Interface edits in a nanobody against a DUF1902 protein

The target is a DUF1902 domain-containing protein from Eubacteriales: MKYVVFSCETADPEQEIGCTYGIYAENLRISDITSIREEAEELAALLNRMEVSPIHFRDVVEDFVEEKSSL

The starting nanobody, numbered sequentially along its chain, is: QVQLQESGGGLVQAGGSLRLSCAASGSTLSFGVWGWYRQAPGKEREQVAGILLRSYTKYADSVKGRFTISRDNDTVYLQMNSLKPEDTAVYYCAAERFSDLPLSDEYQYWGQGTQVTVSS

Co-folded model of the target and the binder:
Amino acid sequence: MKYVVFSCETADPEQEIGCTYGIYAENLRISDITSIREEAEELAALLNRMEVSPIHFRDVVEDFVEEKSSL
Amino acid sequence: QVQLQESGGGLVQAGGSLRLSCAASGSTLSFGVWGWYRQAPGKEREQVAGILLRSYTKYADSVKGRFTISRDNDTVYLQMNSLKPEDTAVYYCAAERFSDLPLSDEYQYWGQGTQVTVSS
């Protein structure tokens, strides 16, 4: 299983067009994880290195978001 | 300066239990991966447990079902049950930062180690 970063744009007319980053693997994806590409790349690398099972993918992403907000 | 300090080691009879603690201090940066490693004299250091972020864990086959890694903020624990003489080693805590861009070994930090001795 390989986790890959992808980018997406926000089309909110109240804000400038921005870029957020998500991660996908086969038929699983989570959009809008972070606005910082380096963070998404690091998380994907950790997911791959730890060989995270797909059933835990969302749990790990949630942990990541919570950990970053505590900084 | 990040510092990791292990505690909780000691002498215990086979079948007994110990709980190791590892406290991180000296940095406001997040760690992405924590691990417990052990090294017996004359042997290579091996990972016995790891935790990714807050809840995802992995274990070496030799300790599955007996050891449990857990995390509370900047403190990581290793609960060791049903201890065997072959678990005798110096146990090290290690952590990796992930909030900065990866640079070689500067993202890996190690404690001084705590001795665990399991008598038969």
């Amino acid at each position: 299983m390989k986790y890959v970063v992808f980018s997406c744009e926000t089309a909110d007319p109240e804000q400038e067009i921005g870029c957020t980053y998500g991660i996908y693997a086969e038929n699983l994806r989570i959009s809008d994880i972070t606005s910082i590409r380096e963070e998404a790349e690091e998380l994907a690398a950790l997911l791959n290195r730890m060989e995270v099972s797909p059933i835990h993918f969302r749990d790990v992403v949630e942990d990541f978001v919570e950990e970053k907000s505590s900084l | 300066q990040v510092q990791l300090q292990e505690s909780g080691g000691g002498l215990v009879q086979a079948g007994g239990s110990l709980r190791l603690s590892c406290a991180a201090s000296g940095s406001t940066l997040s760690f992405g991966v924590w691990g417990w490693y052990r090294q017996a004299p004359g042997k290579e250091r091996e990972q016995v447990a790891g935790i990714l972020l807050r809840s995802y864990t992995k274990y070496a086959d030799s300790v599955k079902g007996r050891f449990t890694i857990s995390r509370d903020n900047d403190t990581v624990y290793l609960q060791m049950n049903s201890l065997k003489p072959e678990d005798t080693a110096v146990y090290y805590c290690a952590a990796e930062r992930f909030s900065d861009l990866p640079l070689s070994d500067e993202y890996q930090y190690w404690g001084q180690g705590t001795q665990v001795t399991v008598s038969s």

All structures and outcomes here are model predictions, so experiments might show different effects on binding.

The first variant changes the binder's serine 55 to arginine in CDR2 and proline 102 to leucine in CDR3, for a predicted gain over the starting design. Ser55 hydrogen-bonds to the target's Asp63, whereas Arg55 forms salt bridges with its Asp59, Glu62 and Asp63. Leu102 only grazes target Glu38, and binder Ser99 gains a backbone hydrogen bond to target Glu42. A long, positive side chain suits the acidic cluster, although neither edit is tested alone. Both enter the baseline, the best design so far, against which each new variant is made and judged.

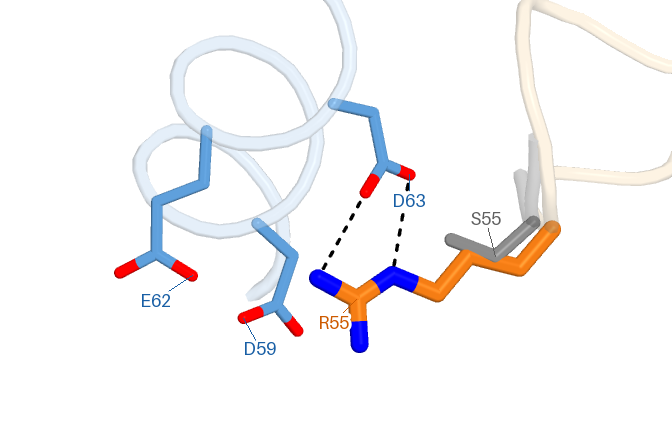
Serine 55 to arginine, with the old side chain in gray, the new one in orange and target Asp59, Glu62 and Asp63 in blue. Throughout, dashed lines are the polar contacts of just the one model drawn; some don't hold up in repeat predictions, and the text doesn't count them.

Changing glycine 32 to proline in CDR1 is predicted to stabilize the complex. Glycine has no steady target contact, while the proline ring rests against target Leu46. Binder Val33 also gains contact with target Leu46 and Met50, and binder Tyr56 with Met50. Better coverage of this hydrophobic patch, perhaps with a stiffer loop, seems to outweigh losses that include the hydrogen bond from binder Lys58 to the Met50 backbone. Pro32 is kept.

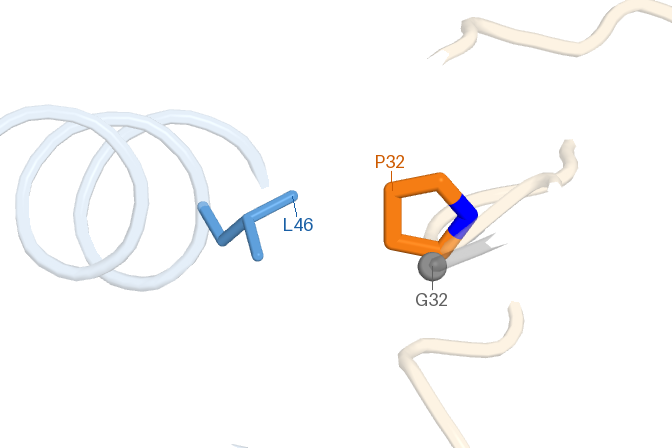
Glycine 32 to proline, beside target Leu46.

Next door, valine 33 to leucine is expected to enhance affinity. Valine touches the target's Leu46 and Met50, and leucine holds both while reaching its Arg49 as well. The longer side chain probably covers more of the patch. A salt bridge also forms between the binder's framework Arg71 and target Glu67. Leu33 joins the baseline.

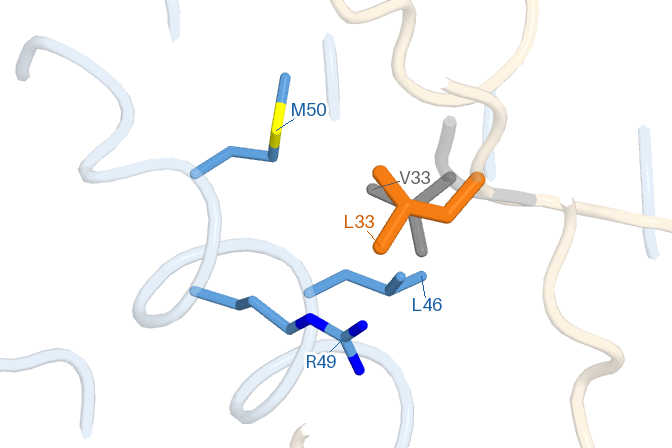
Valine 33 to leucine, with target Leu46, Arg49 and Met50.

A variant pairing leucine 101 to valine with tyrosine 107 to phenylalanine, both in CDR3, ranks better. Val101 meets target Glu42 and Leu46 just as leucine does, and either ring at 107 only brushes target Arg49. Binder Phe98 loses contact with target Leu71. These contacts do not explain the gain or show which edit supplies it. Both are carried forward.

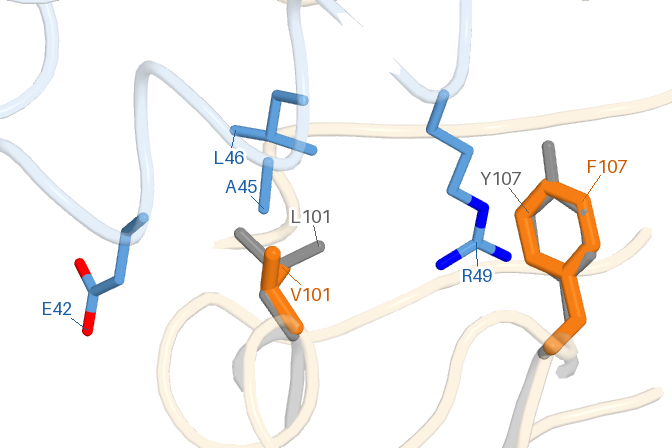
Leucine 101 to valine and tyrosine 107 to phenylalanine, with target Glu42, Ala45, Leu46 and Arg49.

Back in CDR1, proline 32 to phenylalanine brings a large predicted loss. Proline sits against target Leu46, but phenylalanine lies against the target's Glu67 and Lys68 instead. Binder Ser30 loses its hydrogen bond to Glu67, and binder Phe98 trades contact with Glu67 for Leu46. The bulky ring may not fit where proline does, so that it unsettles its neighbors. Pro32 stays.

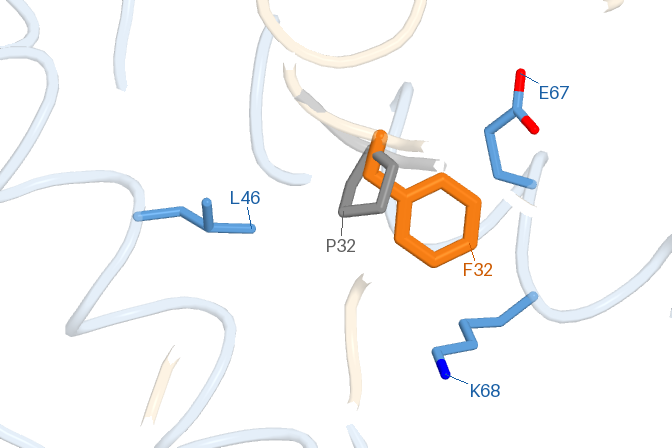
Proline 32 to phenylalanine, with target Leu46, Glu67 and Lys68.

Combining leucine 53 to tryptophan in CDR2 with leucine 102 to threonine in CDR3 is predicted to destabilize the complex greatly. Leu53 nestles against the target's Asp63, Phe64 and Glu67, and tryptophan extends to its Leu46 too. Thr102 keeps target Glu42 but loses Glu41. Meanwhile, binder Phe98 leaves the target's Glu67 and Lys68 for its Glu39, Leu43 and Leu46. The large indole may crowd Phe98, though the blame cannot be divided between the edits. Added contacts need not mean a better fit, and neither edit is kept.

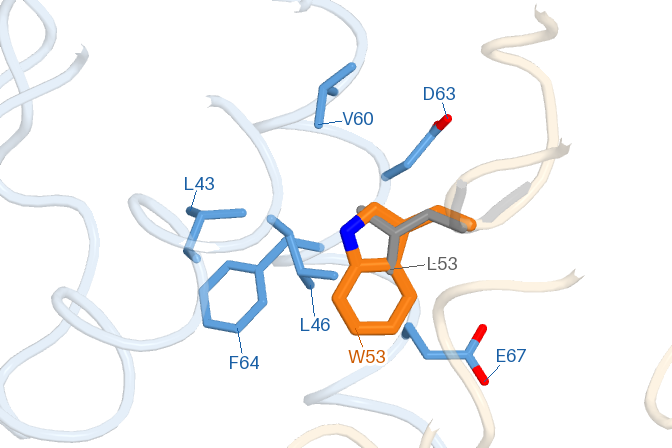
Leucine 53 to tryptophan, among target residues including Leu46, Asp63, Phe64 and Glu67.

Phenylalanine 31 to valine in CDR1, together with leucine 53 to valine, ranks worse. Position 31 gives up a marginal contact with target Glu67. Val53 keeps leucine's partners, but being shorter may fit them less snugly. Binder Arg54 gains contact with target Glu66 and a salt bridge to Glu67, while binder Phe98 loses target Glu42. Either edit could be responsible, and both are dropped.

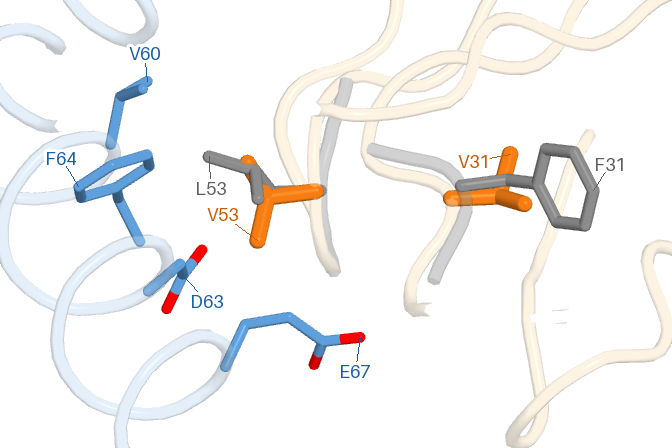
Leucine 53 to valine and phenylalanine 31 to valine, with target Val60, Asp63, Phe64 and Glu67.

On its own, leucine 53 to histidine is expected to reduce affinity. Histidine still touches target Asp63 and Phe64, and it meets target Glu67 through a hydrogen bond in place of packing. Binder Arg54 loses its contact with Asp63. A flat, polar ring is probably a poorer partner for Phe64 than leucine is, and the hydrogen bond seems not to compensate. The baseline keeps Leu53.

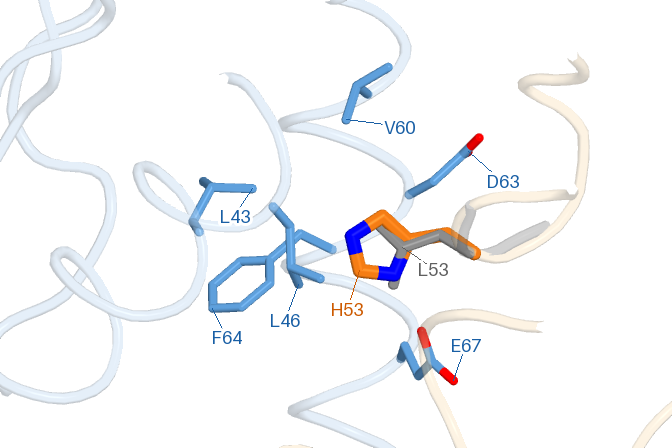
Leucine 53 to histidine, among target residues including Asp63, Phe64 and Glu67.

Within CDR2, glycine 50 to phenylalanine plus leucine 53 to valine is predicted to be harmful. Phe50 settles against target Met50, which glycine hardly reaches, but binder Tyr56 loses its own contact there, so one ring may simply displace another. Val53 again keeps leucine's partners, and binder Arg54 again engages target Glu66 and Glu67. Both variants containing Val53 fall behind, which casts suspicion on it without isolating it. The baseline is unchanged.

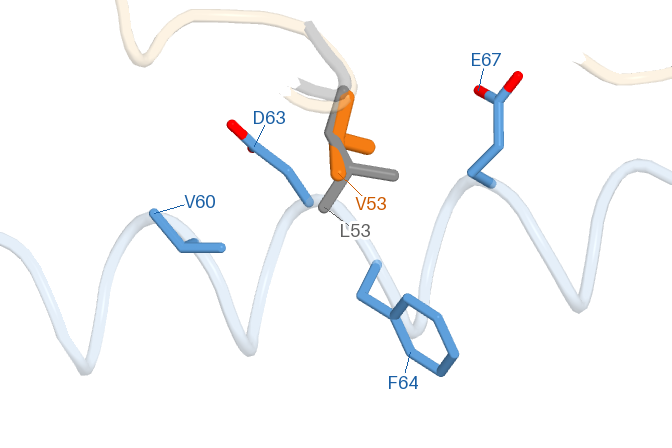
Leucine 53 to valine, with target Val60, Asp63, Phe64 and Glu67.

With leucine 53 to phenylalanine and valine 101 to proline, the design ranks far worse. Phe53 keeps the target's Asp63 and Phe64 but leaves its Glu67 for Leu43, Leu46 and Val60. Pro101 touches target Ala45 in place of Glu42 and Leu46, and binder Leu102 loses target Glu41 and Glu42. Binder Phe98 again trades Glu67 for Leu46. Crowding by the ring, a proline-induced change in CDR3, or both could be at fault, despite a new backbone hydrogen bond from binder Glu106 to target Arg49. Both edits are discarded.

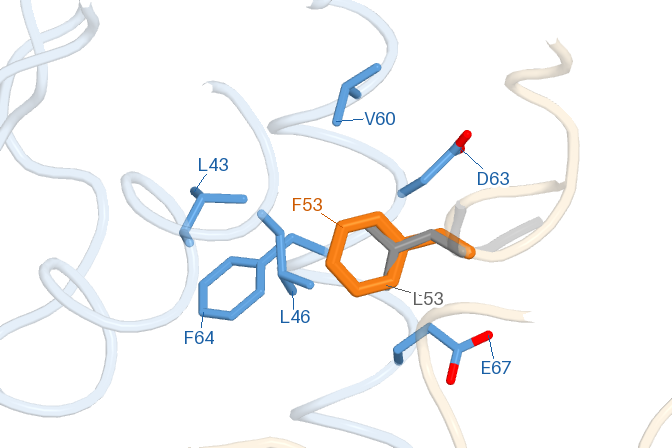
Leucine 53 to phenylalanine, with target Leu43, Leu46, Val60, Asp63, Phe64 and Glu67.

In CDR3, leucine 102 to arginine is predicted to be harmless, with no clear benefit. Both side chains lie along target Glu41 and Glu42, and arginine forms no salt bridge with either. Placing a positive charge near acids therefore does not guarantee a predicted gain. Leu102 remains.

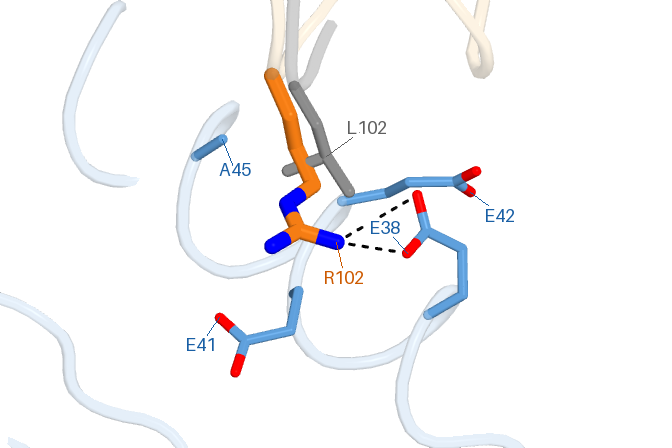
Leucine 102 to arginine, with target Glu38, Glu41, Glu42 and Ala45.

Changing lysine 58 to threonine in CDR2 leaves the ranking about the same. Lysine leans on target Met50, hydrogen-bonds to its backbone and forms a salt bridge with target Glu51. Threonine only skims Met50, and binder Tyr56 loses that contact. The lysine's polar interactions may be worth little because water competes for them, but the contacts alone do not explain the tie. Lys58 stays.

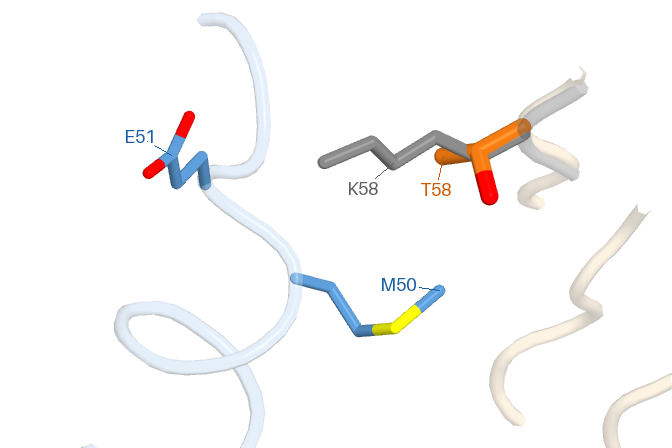
Lysine 58 to threonine, with target Met50 and Glu51.

Leucine 102 to valine with serine 104 to lysine, both in CDR3, has little effect on predicted affinity. Valine preserves the contacts with target Glu41 and Glu42, and Lys104, like serine, scarcely reaches target Arg49. A few packing contacts appear elsewhere in CDR3 without evident benefit. Both positions seem tolerant, and neither edit is adopted.

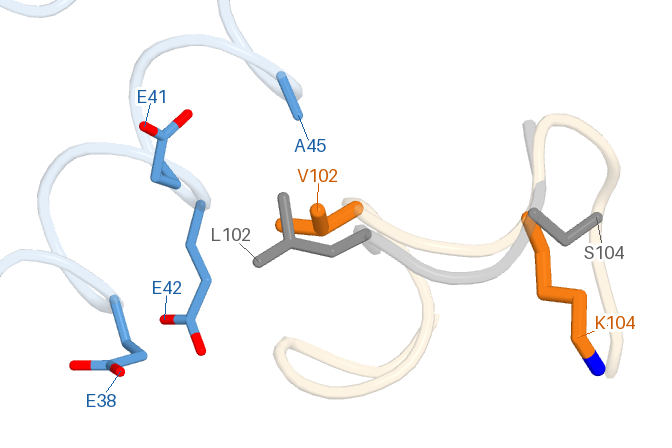
Leucine 102 to valine and serine 104 to lysine, with target Glu38, Glu41, Glu42 and Ala45.

Serine 99 to threonine, also in CDR3, is predicted to be neutral. Neither residue holds a steady contact with the target in this baseline, so the added methyl group probably has nothing to rest against. Ser99 is retained.

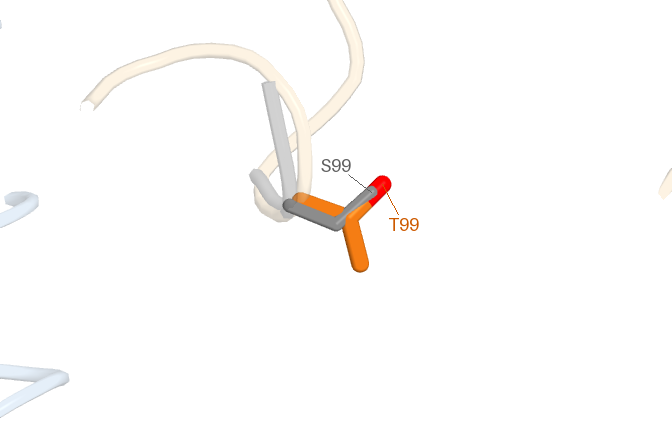
Serine 99 to threonine, with no target residue close enough to be drawn.

A predicted loss follows the change of leucine 52 to isoleucine in CDR2. Both isomers contact the target's Leu46, Met50 and Val60. Elsewhere, binder Arg55 stops packing against target Asp59, while binder Leu53 gains contact with Leu46 and binder Ser104 gains a backbone hydrogen bond to target Arg49. Since isoleucine has the same size but branches closer to the backbone, shape is the likely cause. Leu52 stays.

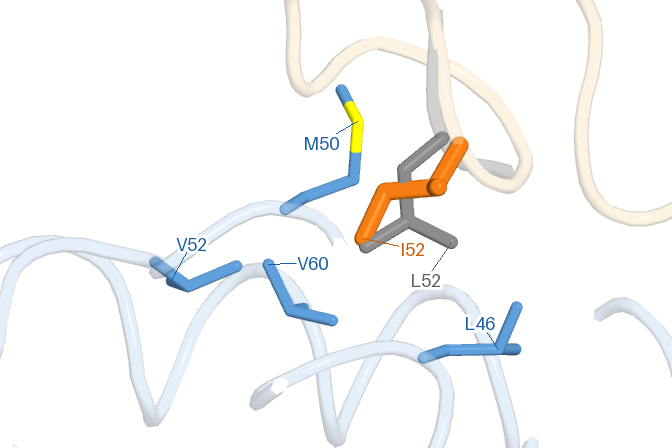
Leucine 52 to isoleucine, with target Leu46, Met50, Val52 and Val60.

The variant changing aspartate 105 to glycine in CDR3 ranks about level with the baseline. Either residue has only a glancing contact with target Arg49, which suggests that the negative charge contributes little here. Binder Phe98 picks up target Leu71 to no apparent effect. The edit is not kept.

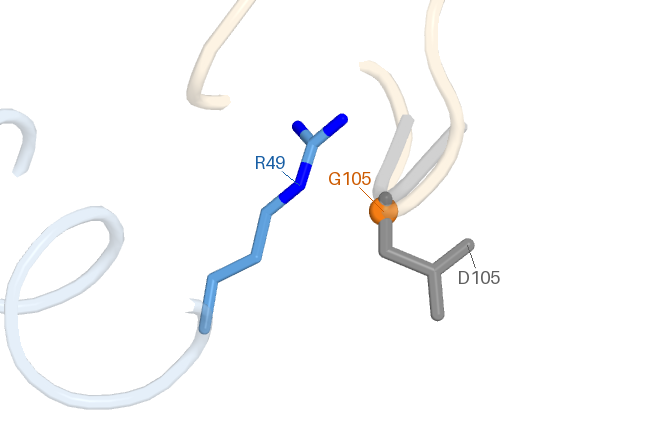
Aspartate 105 to glycine, beside target Arg49.

Serine 104 to threonine is expected to leave affinity essentially unchanged. Both small hydroxyl side chains sit at the edge of target Arg49's reach, consistent with the earlier tolerance of lysine at this CDR3 position. Ser104 remains.

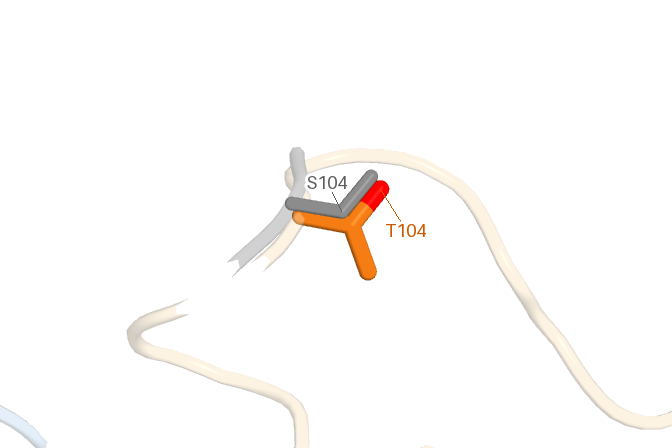
Serine 104 to threonine, with no target residue near enough to be shown.

The best design overall is the fourth variant, which carries Pro32, Leu33, Arg55, Val101, Leu102 and Phe107. It ranks far better than the start, and its interface is predicted with confidence.

Its sequence is: QVQLQESGGGLVQAGGSLRLSCAASGSTLSFPLWGWYRQAPGKEREQVAGILLRRYTKYADSVKGRFTISRDNDTVYLQMNSLKPEDTAVYYCAAERFSDVLLSDEFQYWGQGTQVTVSS

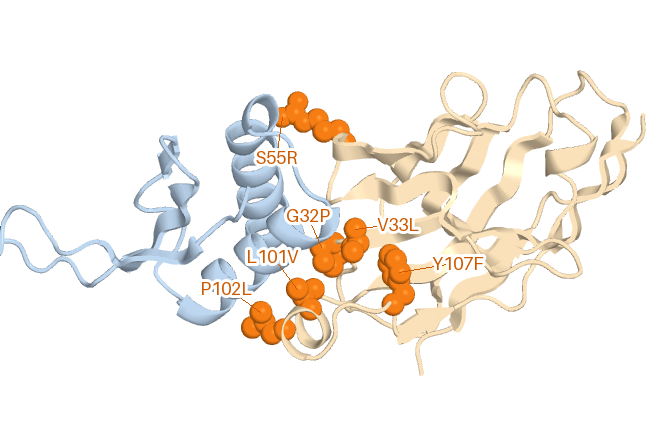
The whole final complex, with the target in pale blue, the binder in pale orange and the side chains that differ from the start as orange spheres.

The predictions favor a binder that covers the target's hydrophobic Leu46, Met50, Val60 and Phe64 with closely fitting nonpolar side chains. That means proline at binder position 32 and leucine at 33, 52 and 53, flanked by Val101 and by the aromatic Tyr56 and Phe98, whose replacement is untested. Alongside this core, they favor positive charge that actually pairs with the target's acids. Binder Arg55, introduced together with Leu102, bridges to target Asp59, Glu62 and Asp63. The unedited binder residues Arg71 and Glu96 pair with target Glu67 and Arg49, respectively.

The predictions disfavor phenylalanine at binder position 32, isoleucine at 52 and histidine at 53. Every variant with valine, phenylalanine or tryptophan at 53 also ranks worse, though each carries a second edit. Binder positions 58, 99, 102, 104 and 105 accept some substitutions with little predicted change. The largest predicted losses all involve a bulky aromatic ring at 32 or 53, where compact aliphatic side chains are the favored choice.